The target is VapC, a bacterial ribonuclease best known as the toxin of a toxin–antitoxin pair. The site is a largely helical surface, bordered by strands and loops, where a hydrophobic patch lies among polar and charged side chains.

Target sequence: MTNGDASPLFVDTNILVYANSASSQWHAPAQQALESAAAAGVELWISRQTLREYLAVVTRQQYFPSPLPVADAIARVQYFETIFQIAEDGPAVMARLLLLLQQVAVGGRQIHDANIVATMQAHGIRRLLTHNVADFTRFAAHVTVVPLVAVPGG

Starting minibinder, 66 residues: MSRGYRWALILFSRRFPENLREVREAAERGDDPEDVAEMARNVFRSHGRAGRMLAADIEDHRRRQQ

Structure prediction before any mutation:
Amino acid sequence: MTNGDASPLFVDTNILVYANSASSQWHAPAQQALESAAAAGVELWISRQTLREYLAVVTRQQYFPSPLPVADAIARVQYFETIFQIAEDGPAVMARLLLLLQQVAVGGRQIHDANIVATMQAHGIRRLLTHNVADFTRFAAHVTVVPLVAVPGG
Amino acid sequence: MSRGYRWALILFSRRFPENLREVREAAERGDDPEDVAEMARNVFRSHGRAGRMLAADIEDHRRRQQ
């Protein structure tokens, strides 16, 4: 691992979903983004929130092509726990979240995105790999967003 | 483009470097790629349900490439 050139990368839930769903149009880009970072020696991080969000997505009745059976979803989470660095929830995460809410206007479901940023701050992670770039625009002073694909039209 | 789950193989190999040493050495000396791939899958299968799931993902990806 190259010091200084391989800063940690936080992997958002949508990337995990796409990378593990062969039917997604984003499957190949997600696999390629993770491969490029891993090959470069980058530490890849997710959080307990990421794991819970993954479970929620893949077990929904409308999940295409069909919901994962619970046993398979559990096995997939255990697999992620084996290979990713895991950002634990703790008092430092909540403290960071409360500070962030004083600095950025968020409400409702946006609190979950704010909590990702707070988790990253508590663990010293500055870069976020995500397909939902727009969801993190308000946090631009606090994280560096790495988009899954180049800006459309480019 | 992607060779299917290479990211997971890389991360797995960081976690279990000695278990994959023989696979790397076989690849480096130019052994048959299919034999090397099967060696890797067998290493993963020996790492419980999570490893068996990774091996299955890789096999499914290869089938889709036919």
């Amino acid at each position: 691992m190259t010091n200084g050139d391989a800063s940690p990368l936080f992997v958002d839930t949508n990337i995990l979903v796409y990378a593990n769903s062969a039917s997604s149009q984003w499957h190949a880009p997600a696999q390629q983004a993770l491969e490029s970072a891993a090959a470069a020696g980058v530490e890849l991080w997710i959080s307990r929130q990421t794991l819970r969000e993954y479970l929620a997505v893949v077990t929904r009745q409308q999940y295409f092509p069909s919901p994962l059976p619970v046993a398979d979803a559990i096995a997939r989470v255990q697999y992620f726990e084996t290979i990713f660095q895991i950002a634990e929830d703790g008092p430092a995460v909540m403290a960071r979240l409360l500070l962030l809410l004083q600095q950025v206007a968020v409400g409702g479901r946006q609190i979950h995105d704010a909590n990702i940023v707070a988790t990253m701050q508590a663990h010293g992670i500055r870069r976020l790999l995500t397909h939902n770039v727009a969801d993190f625009t308000r946090f631009a002073a606090h994280v560096t967003v790495v988009p899954l694909v180049a800006v459309p039209g480019g | 483009m992607s060779r299917g789950y290479r990211w997971a193989l890389i991360l797995f190999s960081r976690r279990f470097p000695e278990n994959l040493r023989e696979v790397r050495e076989a690849a480096e000396r130019g052994d048959d790629p299919e034999d090397v791939a099967e060696m890797a899958r067998n290493v993963f299968r020996s790492h419980g349900r999570a490893g068996r799931m990774l091996a299955a993902d890789i096999e499914d990806h290869r089938r889709r490439q036919q």

All structures and effects on binding here are computed, not measured.

The binder's first helix covers the patch, setting Trp7 and Leu11 against the target's Ile83 and Phe84. Its second helix runs past the target's Tyr79 and Arg76. Each variant is made from, and compared with, the working design, meaning the best so far.

The first variant has serine in place of Trp7, and computed binding goes down sharply. The tryptophan lies against the target's Ala19, Gln31, Leu34, Glu35, Ile83 and Phe84, and hydrogen-bonds to Gln31. With serine, the binder has no reliable placement. An indole offers a broad nonpolar face along with a hydrogen-bond donor, and serine is probably far too small to substitute.

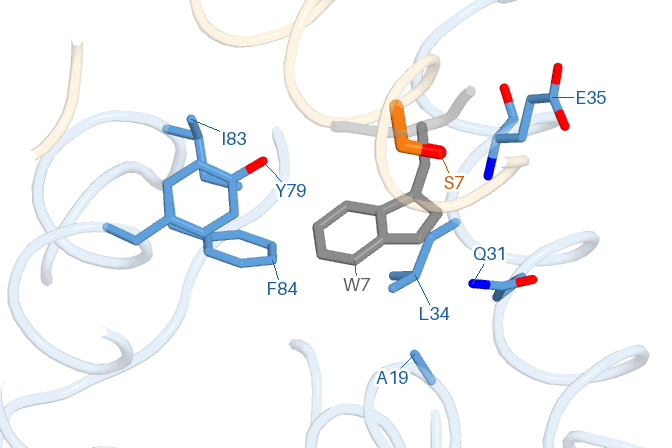
Serine in place of Trp7 near the target's Gln31, Leu34, Ile83 and Phe84, with the old side chain gray, the new one orange and target residues blue. Each close-up shows one of several predicted models, with close polar atoms joined by dashes; the text counts only contacts that most of the models share.

Serine in place of Arg3 leaves computed binding about level. This loop arginine only grazes the target's Glu35, and serine makes no lasting contact. Elsewhere, the binder's Arg14 stops resting on the target's Ala38. Neither contact appears to matter much, and the edit is not kept.

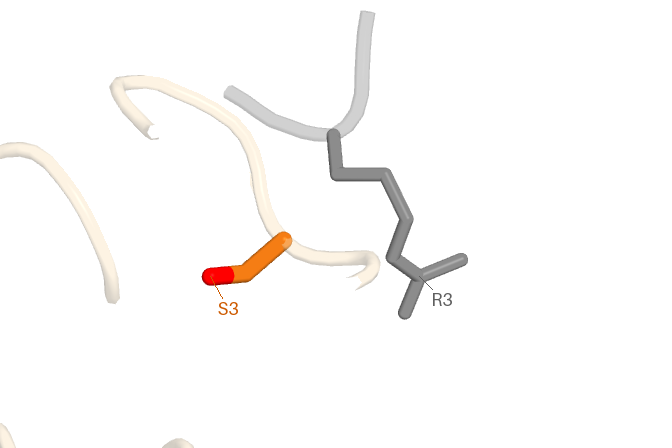
Serine in place of Arg3, with no target residue close enough to draw.

With leucine in place of Arg6, the modelled interface holds steady. Arginine both leans on the target's Glu35 and forms a salt bridge with it, whereas leucine only leans on it. Exposed salt bridges often contribute little because water competes for both charges, which may be the case here. Arg6 stays.

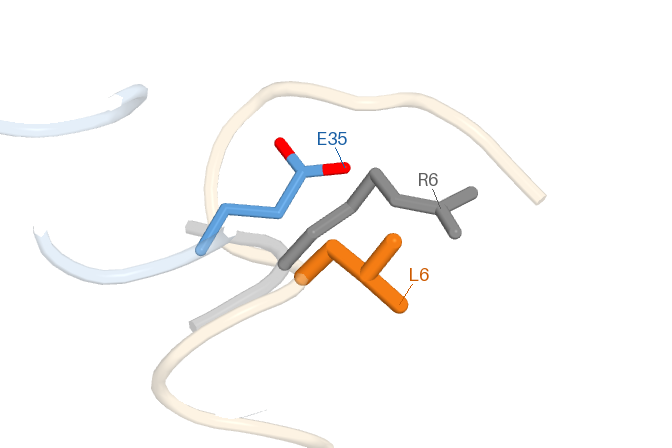
Leucine in place of Arg6, beside the target's Glu35.

Next comes serine in place of the binder's Asn19, and computed binding goes up. Neither side chain makes steady contact with the target. The new contacts are on the second helix: Arg49 hydrogen-bonds to the target's Gln78, Ala50 meets Thr82, and Met53 meets Tyr79. The edit may subtly change how the binder sits, though the contacts do not show how. This becomes the working design.

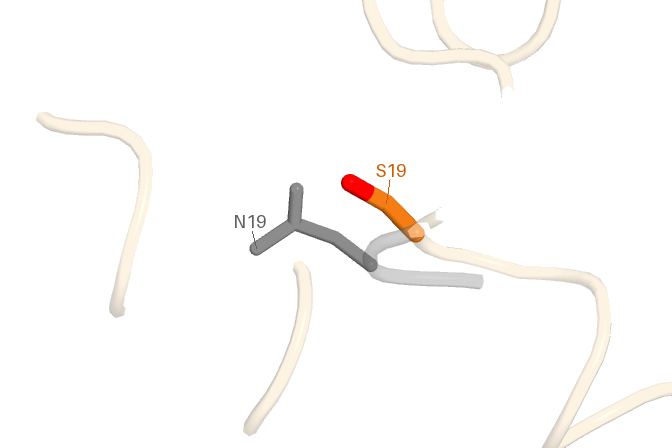
Serine in place of Asn19, with no target residue near enough to appear.

A variant combines glycine in place of Ala8 with alanine in place of Leu54. The modelled interface deteriorates badly, leaving the binder's position uncertain. Both original residues lightly brush the target's Tyr79, and Ala8 also brushes Ile83. Glycine tends to destabilize helices, and trimming a leucine can leave a cavity, so the binder's own structure may suffer. The two effects cannot be separated.

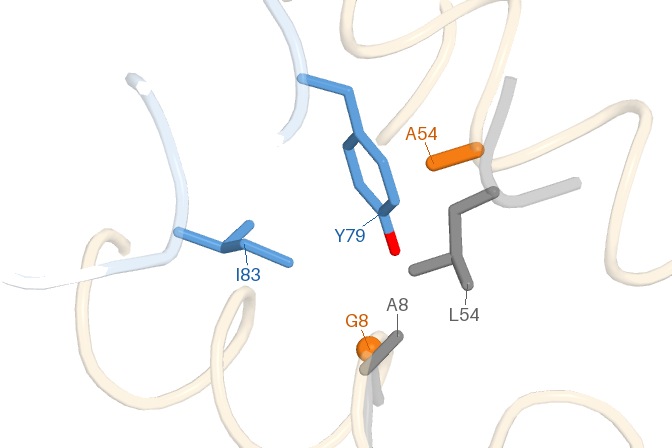
Glycine in place of Ala8 and alanine in place of Leu54, near the target's Tyr79 and Ile83.

Glutamine in place of Glu18 makes no real difference to computed binding. Neither residue engages the target, so the charge seems unimportant. The hydrogen bond from the binder's Arg49 to the target's Gln78 also disappears, suggesting that it is dispensable. The working design is unchanged.

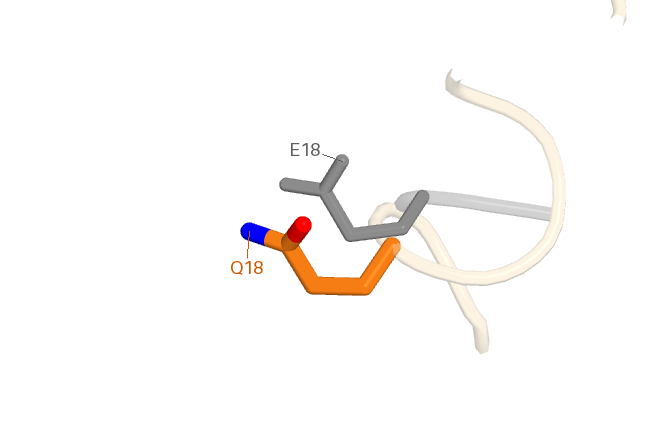
Glutamine in place of Glu18, with no target residue in drawing range.

When glutamine in place of Tyr5 comes with arginine in place of Ala37, computed binding goes down steeply, and no dependable binding mode emerges. Tyr5 rests on the target's Gln31 and hydrogen-bonds to it through a backbone atom. Ala37, on the second helix, has no steady target contact. Losing the aromatic ring could be responsible, as could a long, charged side chain crowding the binder's fold.

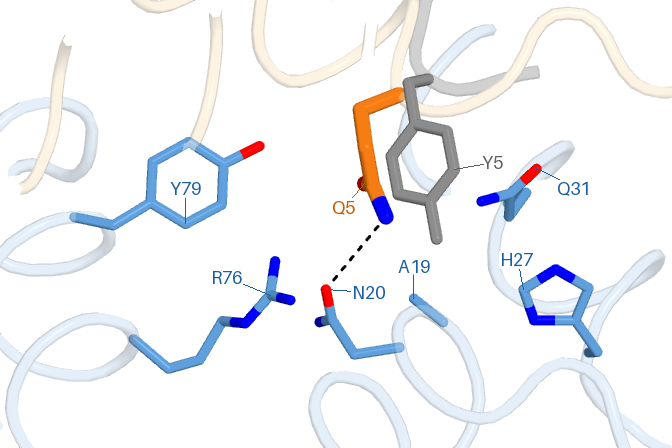
Glutamine in place of Tyr5, with the target's Ala19, His27 and Gln31 among the residues drawn.

Glutamine in place of Met1, together with glutamine in place of Glu18, leaves the modelled interface much as it was. Neither position holds on to the target before or after, which fits the lack of effect. Neither edit is carried forward.

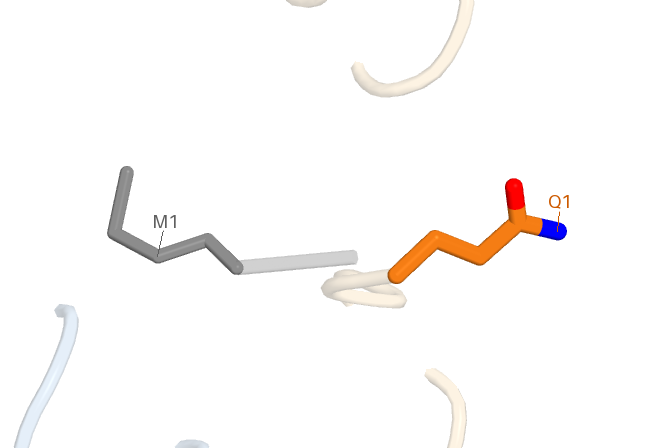
Glutamine in place of Met1, with the old binder laid onto the new pose and no target residue close enough to draw.

With phenylalanine in place of Arg6, computed binding is essentially unchanged. The ring lies against the target's Glu35 without the salt bridge, and the binder's Trp7 loses touch with the target's Ala19. As with leucine, an uncharged side chain seems to serve as well as arginine, which remains.

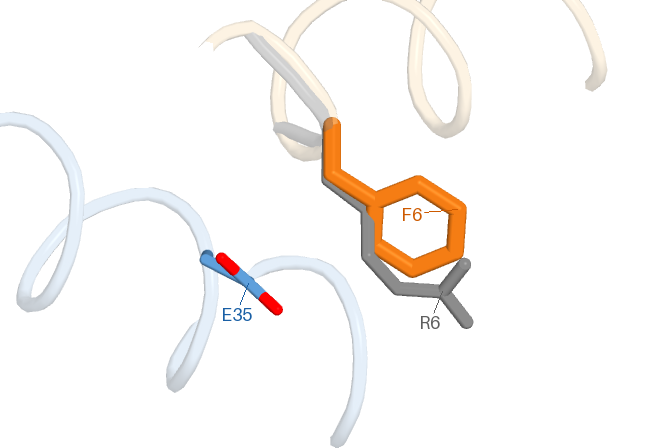
Phenylalanine in place of Arg6, next to the target's Glu35.

Another variant pairs serine in place of Arg3 with phenylalanine in place of His47, and the modelled interface improves greatly. Arg3 gives up a salt bridge that it makes to the target's Glu35 in the working design. His47 has no steady target contact, but phenylalanine settles against Thr82. The binder's Arg15 now reaches the target's Ile83, while Trp7 leaves Ala19 and Phe16 leaves Thr82.

Serine alone was neutral in the starting design, so phenylalanine is the likelier cause, perhaps because its nonpolar ring suits threonine's methyl group. It is not tested alone, however. Both edits join Ser19 in the working design.

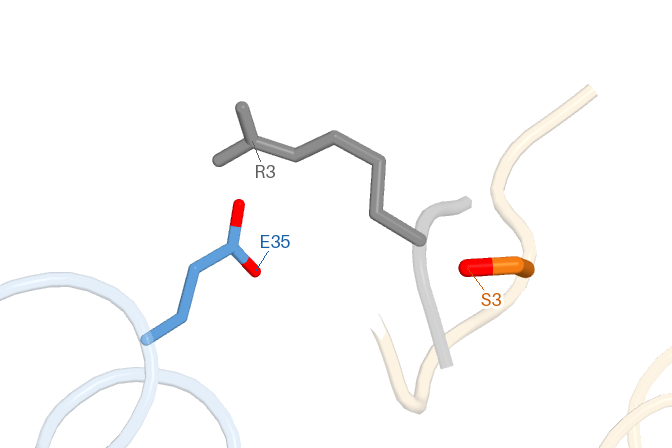
Serine in place of Arg3, shown with the target's Glu35.

Serine in place of Ala50 sends computed binding down. Like alanine, it sits against the target's Tyr79 and Thr82, and it even adds a hydrogen bond to Thr82. Meanwhile, the binder's Tyr5 slips off the target's Gln31. Burying a hydroxyl means stripping away its water, and the new bond may not repay that cost. Alanine is retained.

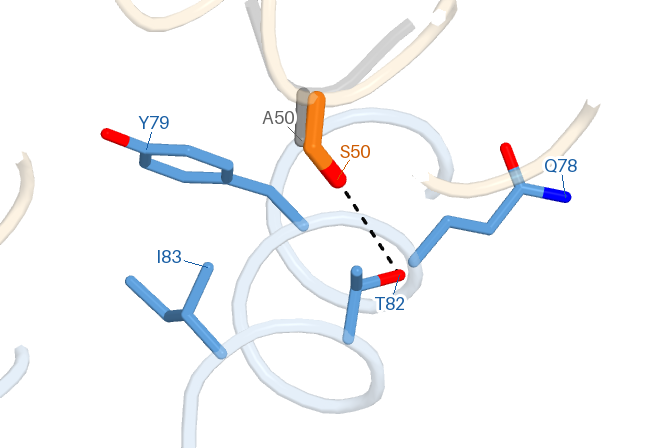
Serine in place of Ala50, among the target's Gln78, Tyr79, Thr82 and Ile83.

With tyrosine in place of Arg15, the modelled interface deteriorates severely. Arginine lies against the target's Ile83, whereas the tyrosine variant cannot be placed with any certainty. A flexible chain can lay its carbons along a hydrophobic residue and keep its charge in water. A rigid, bulky ring may not fit the same space.

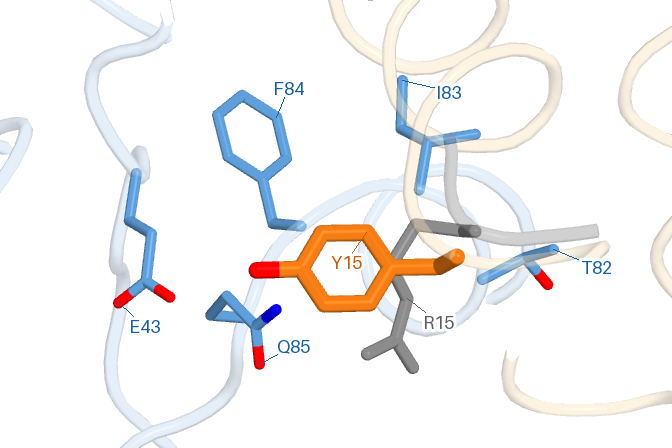
Tyrosine in place of Arg15, with the variant laid onto the earlier design's pose near the target's Glu43 and Thr82 through Gln85.

Isoleucine in place of Arg14 and lysine in place of Arg15 together leave computed binding about the same. Isoleucine cannot make arginine's hydrogen bonds to the backbone of the target's Ala38 and Val42, and it finds no other steady contact. Lysine preserves the contact with Ile83, consistent with a preference for a long, flexible, positive side chain. Unless the edits offset each other, Arg14's bonds look optional. Both arginines stay.

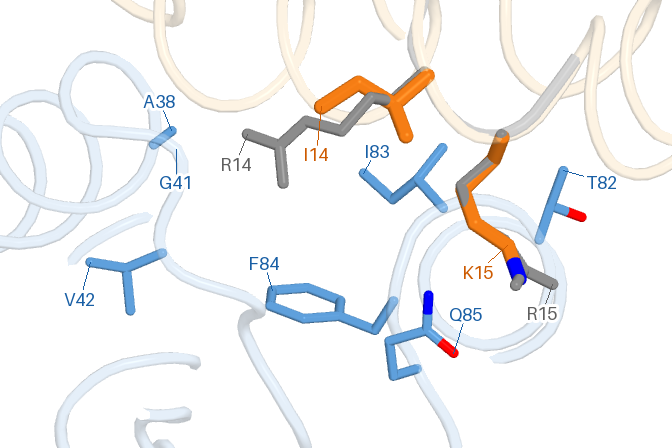
Isoleucine in place of Arg14 and lysine in place of Arg15, near the target's Ala38, Val42 and Ile83.

The modelled interface hardly responds to methionine in place of Leu11. Leucine nestles against the target's Leu44, Ile83 and Phe84, and methionine keeps Leu44 and Ile83. Being nonpolar, pliable and similar in size, it probably fills the space adequately. The working design keeps leucine.

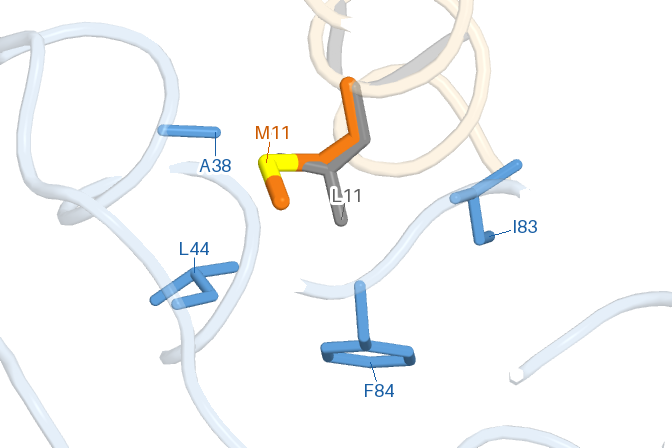
Methionine in place of Leu11, by the target's Ala38, Leu44, Ile83 and Phe84.

For phenylalanine in place of Leu11 with glutamine in place of Met53, computed binding goes down a long way. Phenylalanine touches the target's Leu44 but loses Ile83 and Phe84. Glutamine keeps methionine's contacts with Arg76 and Tyr79 but loses Ala75. The binder's Phe12 also leaves Ile83, and Tyr5 leaves Gln31. The ring may wedge the first helix away from the patch, though the more polar residue at 53 could also be to blame.

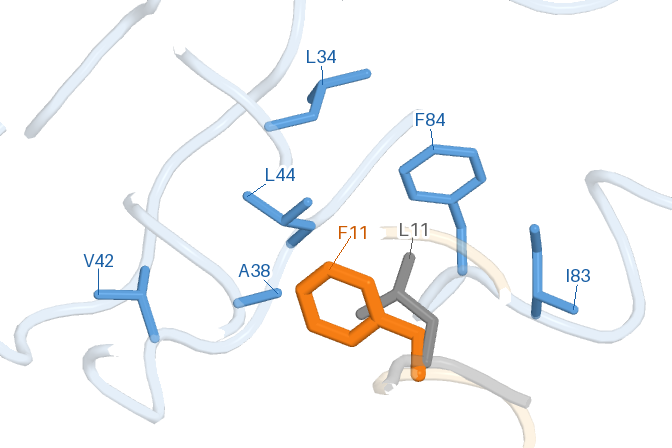
Phenylalanine in place of Leu11, with the target's Leu44, Ile83 and Phe84 among its neighbours.

Given serine in place of Tyr5 and asparagine in place of Arg49, the modelled interface deteriorates. Serine only skims the target's Gln31, where tyrosine rests firmly, and asparagine loses arginine's faint contact with Gln78. Both variants that replace Tyr5 do worse, which hints that its ring matters, but each carries a second edit.

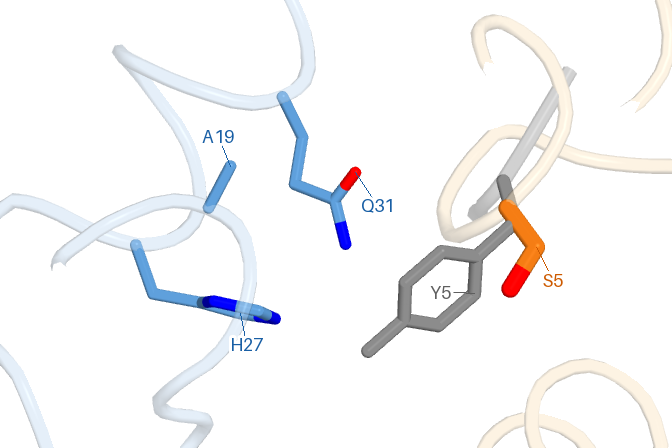
Serine in place of Tyr5, near the target's Ala19, His27 and Gln31.

The best design overall has serine in place of Arg3, serine in place of Asn19 and phenylalanine in place of His47. Its computed binding is far above that of the starting design, and its interface is predicted with confidence.

Final sequence: MSSGYRWALILFSRRFPESLREVREAAERGDDPEDVAEMARNVFRSFGRAGRMLAADIEDHRRRQQ

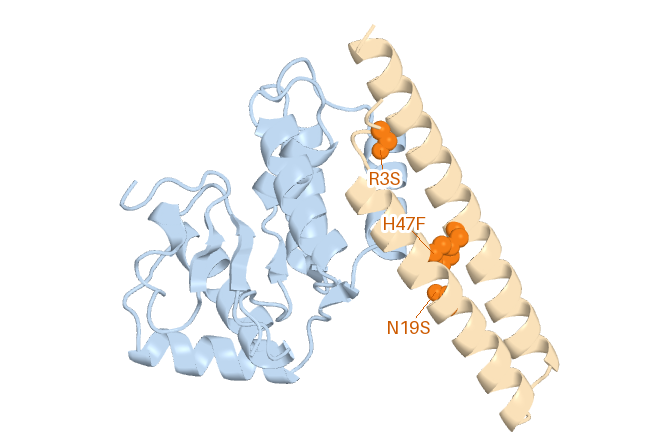
The whole final complex, with the target pale blue, the binder pale orange and side chains that differ from the start as orange spheres.

The predictions favor a binder that covers the target's hydrophobic patch with well-fitted side chains. The clearest need is tryptophan at binder position 7, spanning Leu34, Ile83 and Phe84 and hydrogen-bonding to Gln31. Position 11 suits leucine or methionine against Leu44 and Ile83, and position 15 suits arginine or lysine along Ile83. On the second helix, small, nonpolar alanine is preferred at 50, against Tyr79 and Thr82. Evidence from paired edits also supports Phe47 against Thr82, Met53 near Tyr79 and Tyr5 on Gln31. Ser19 helps for reasons that remain unclear.

Salt bridges to the target's Glu35 appear optional, while the one from the binder's Asp57 to Arg76 persists but is untested. The predictions argue against a small residue at 7, tyrosine at 15 and serine at 50. With less certainty, they also discourage phenylalanine at 11, arginine at 37, and shrinking Ala8 and Leu54 together.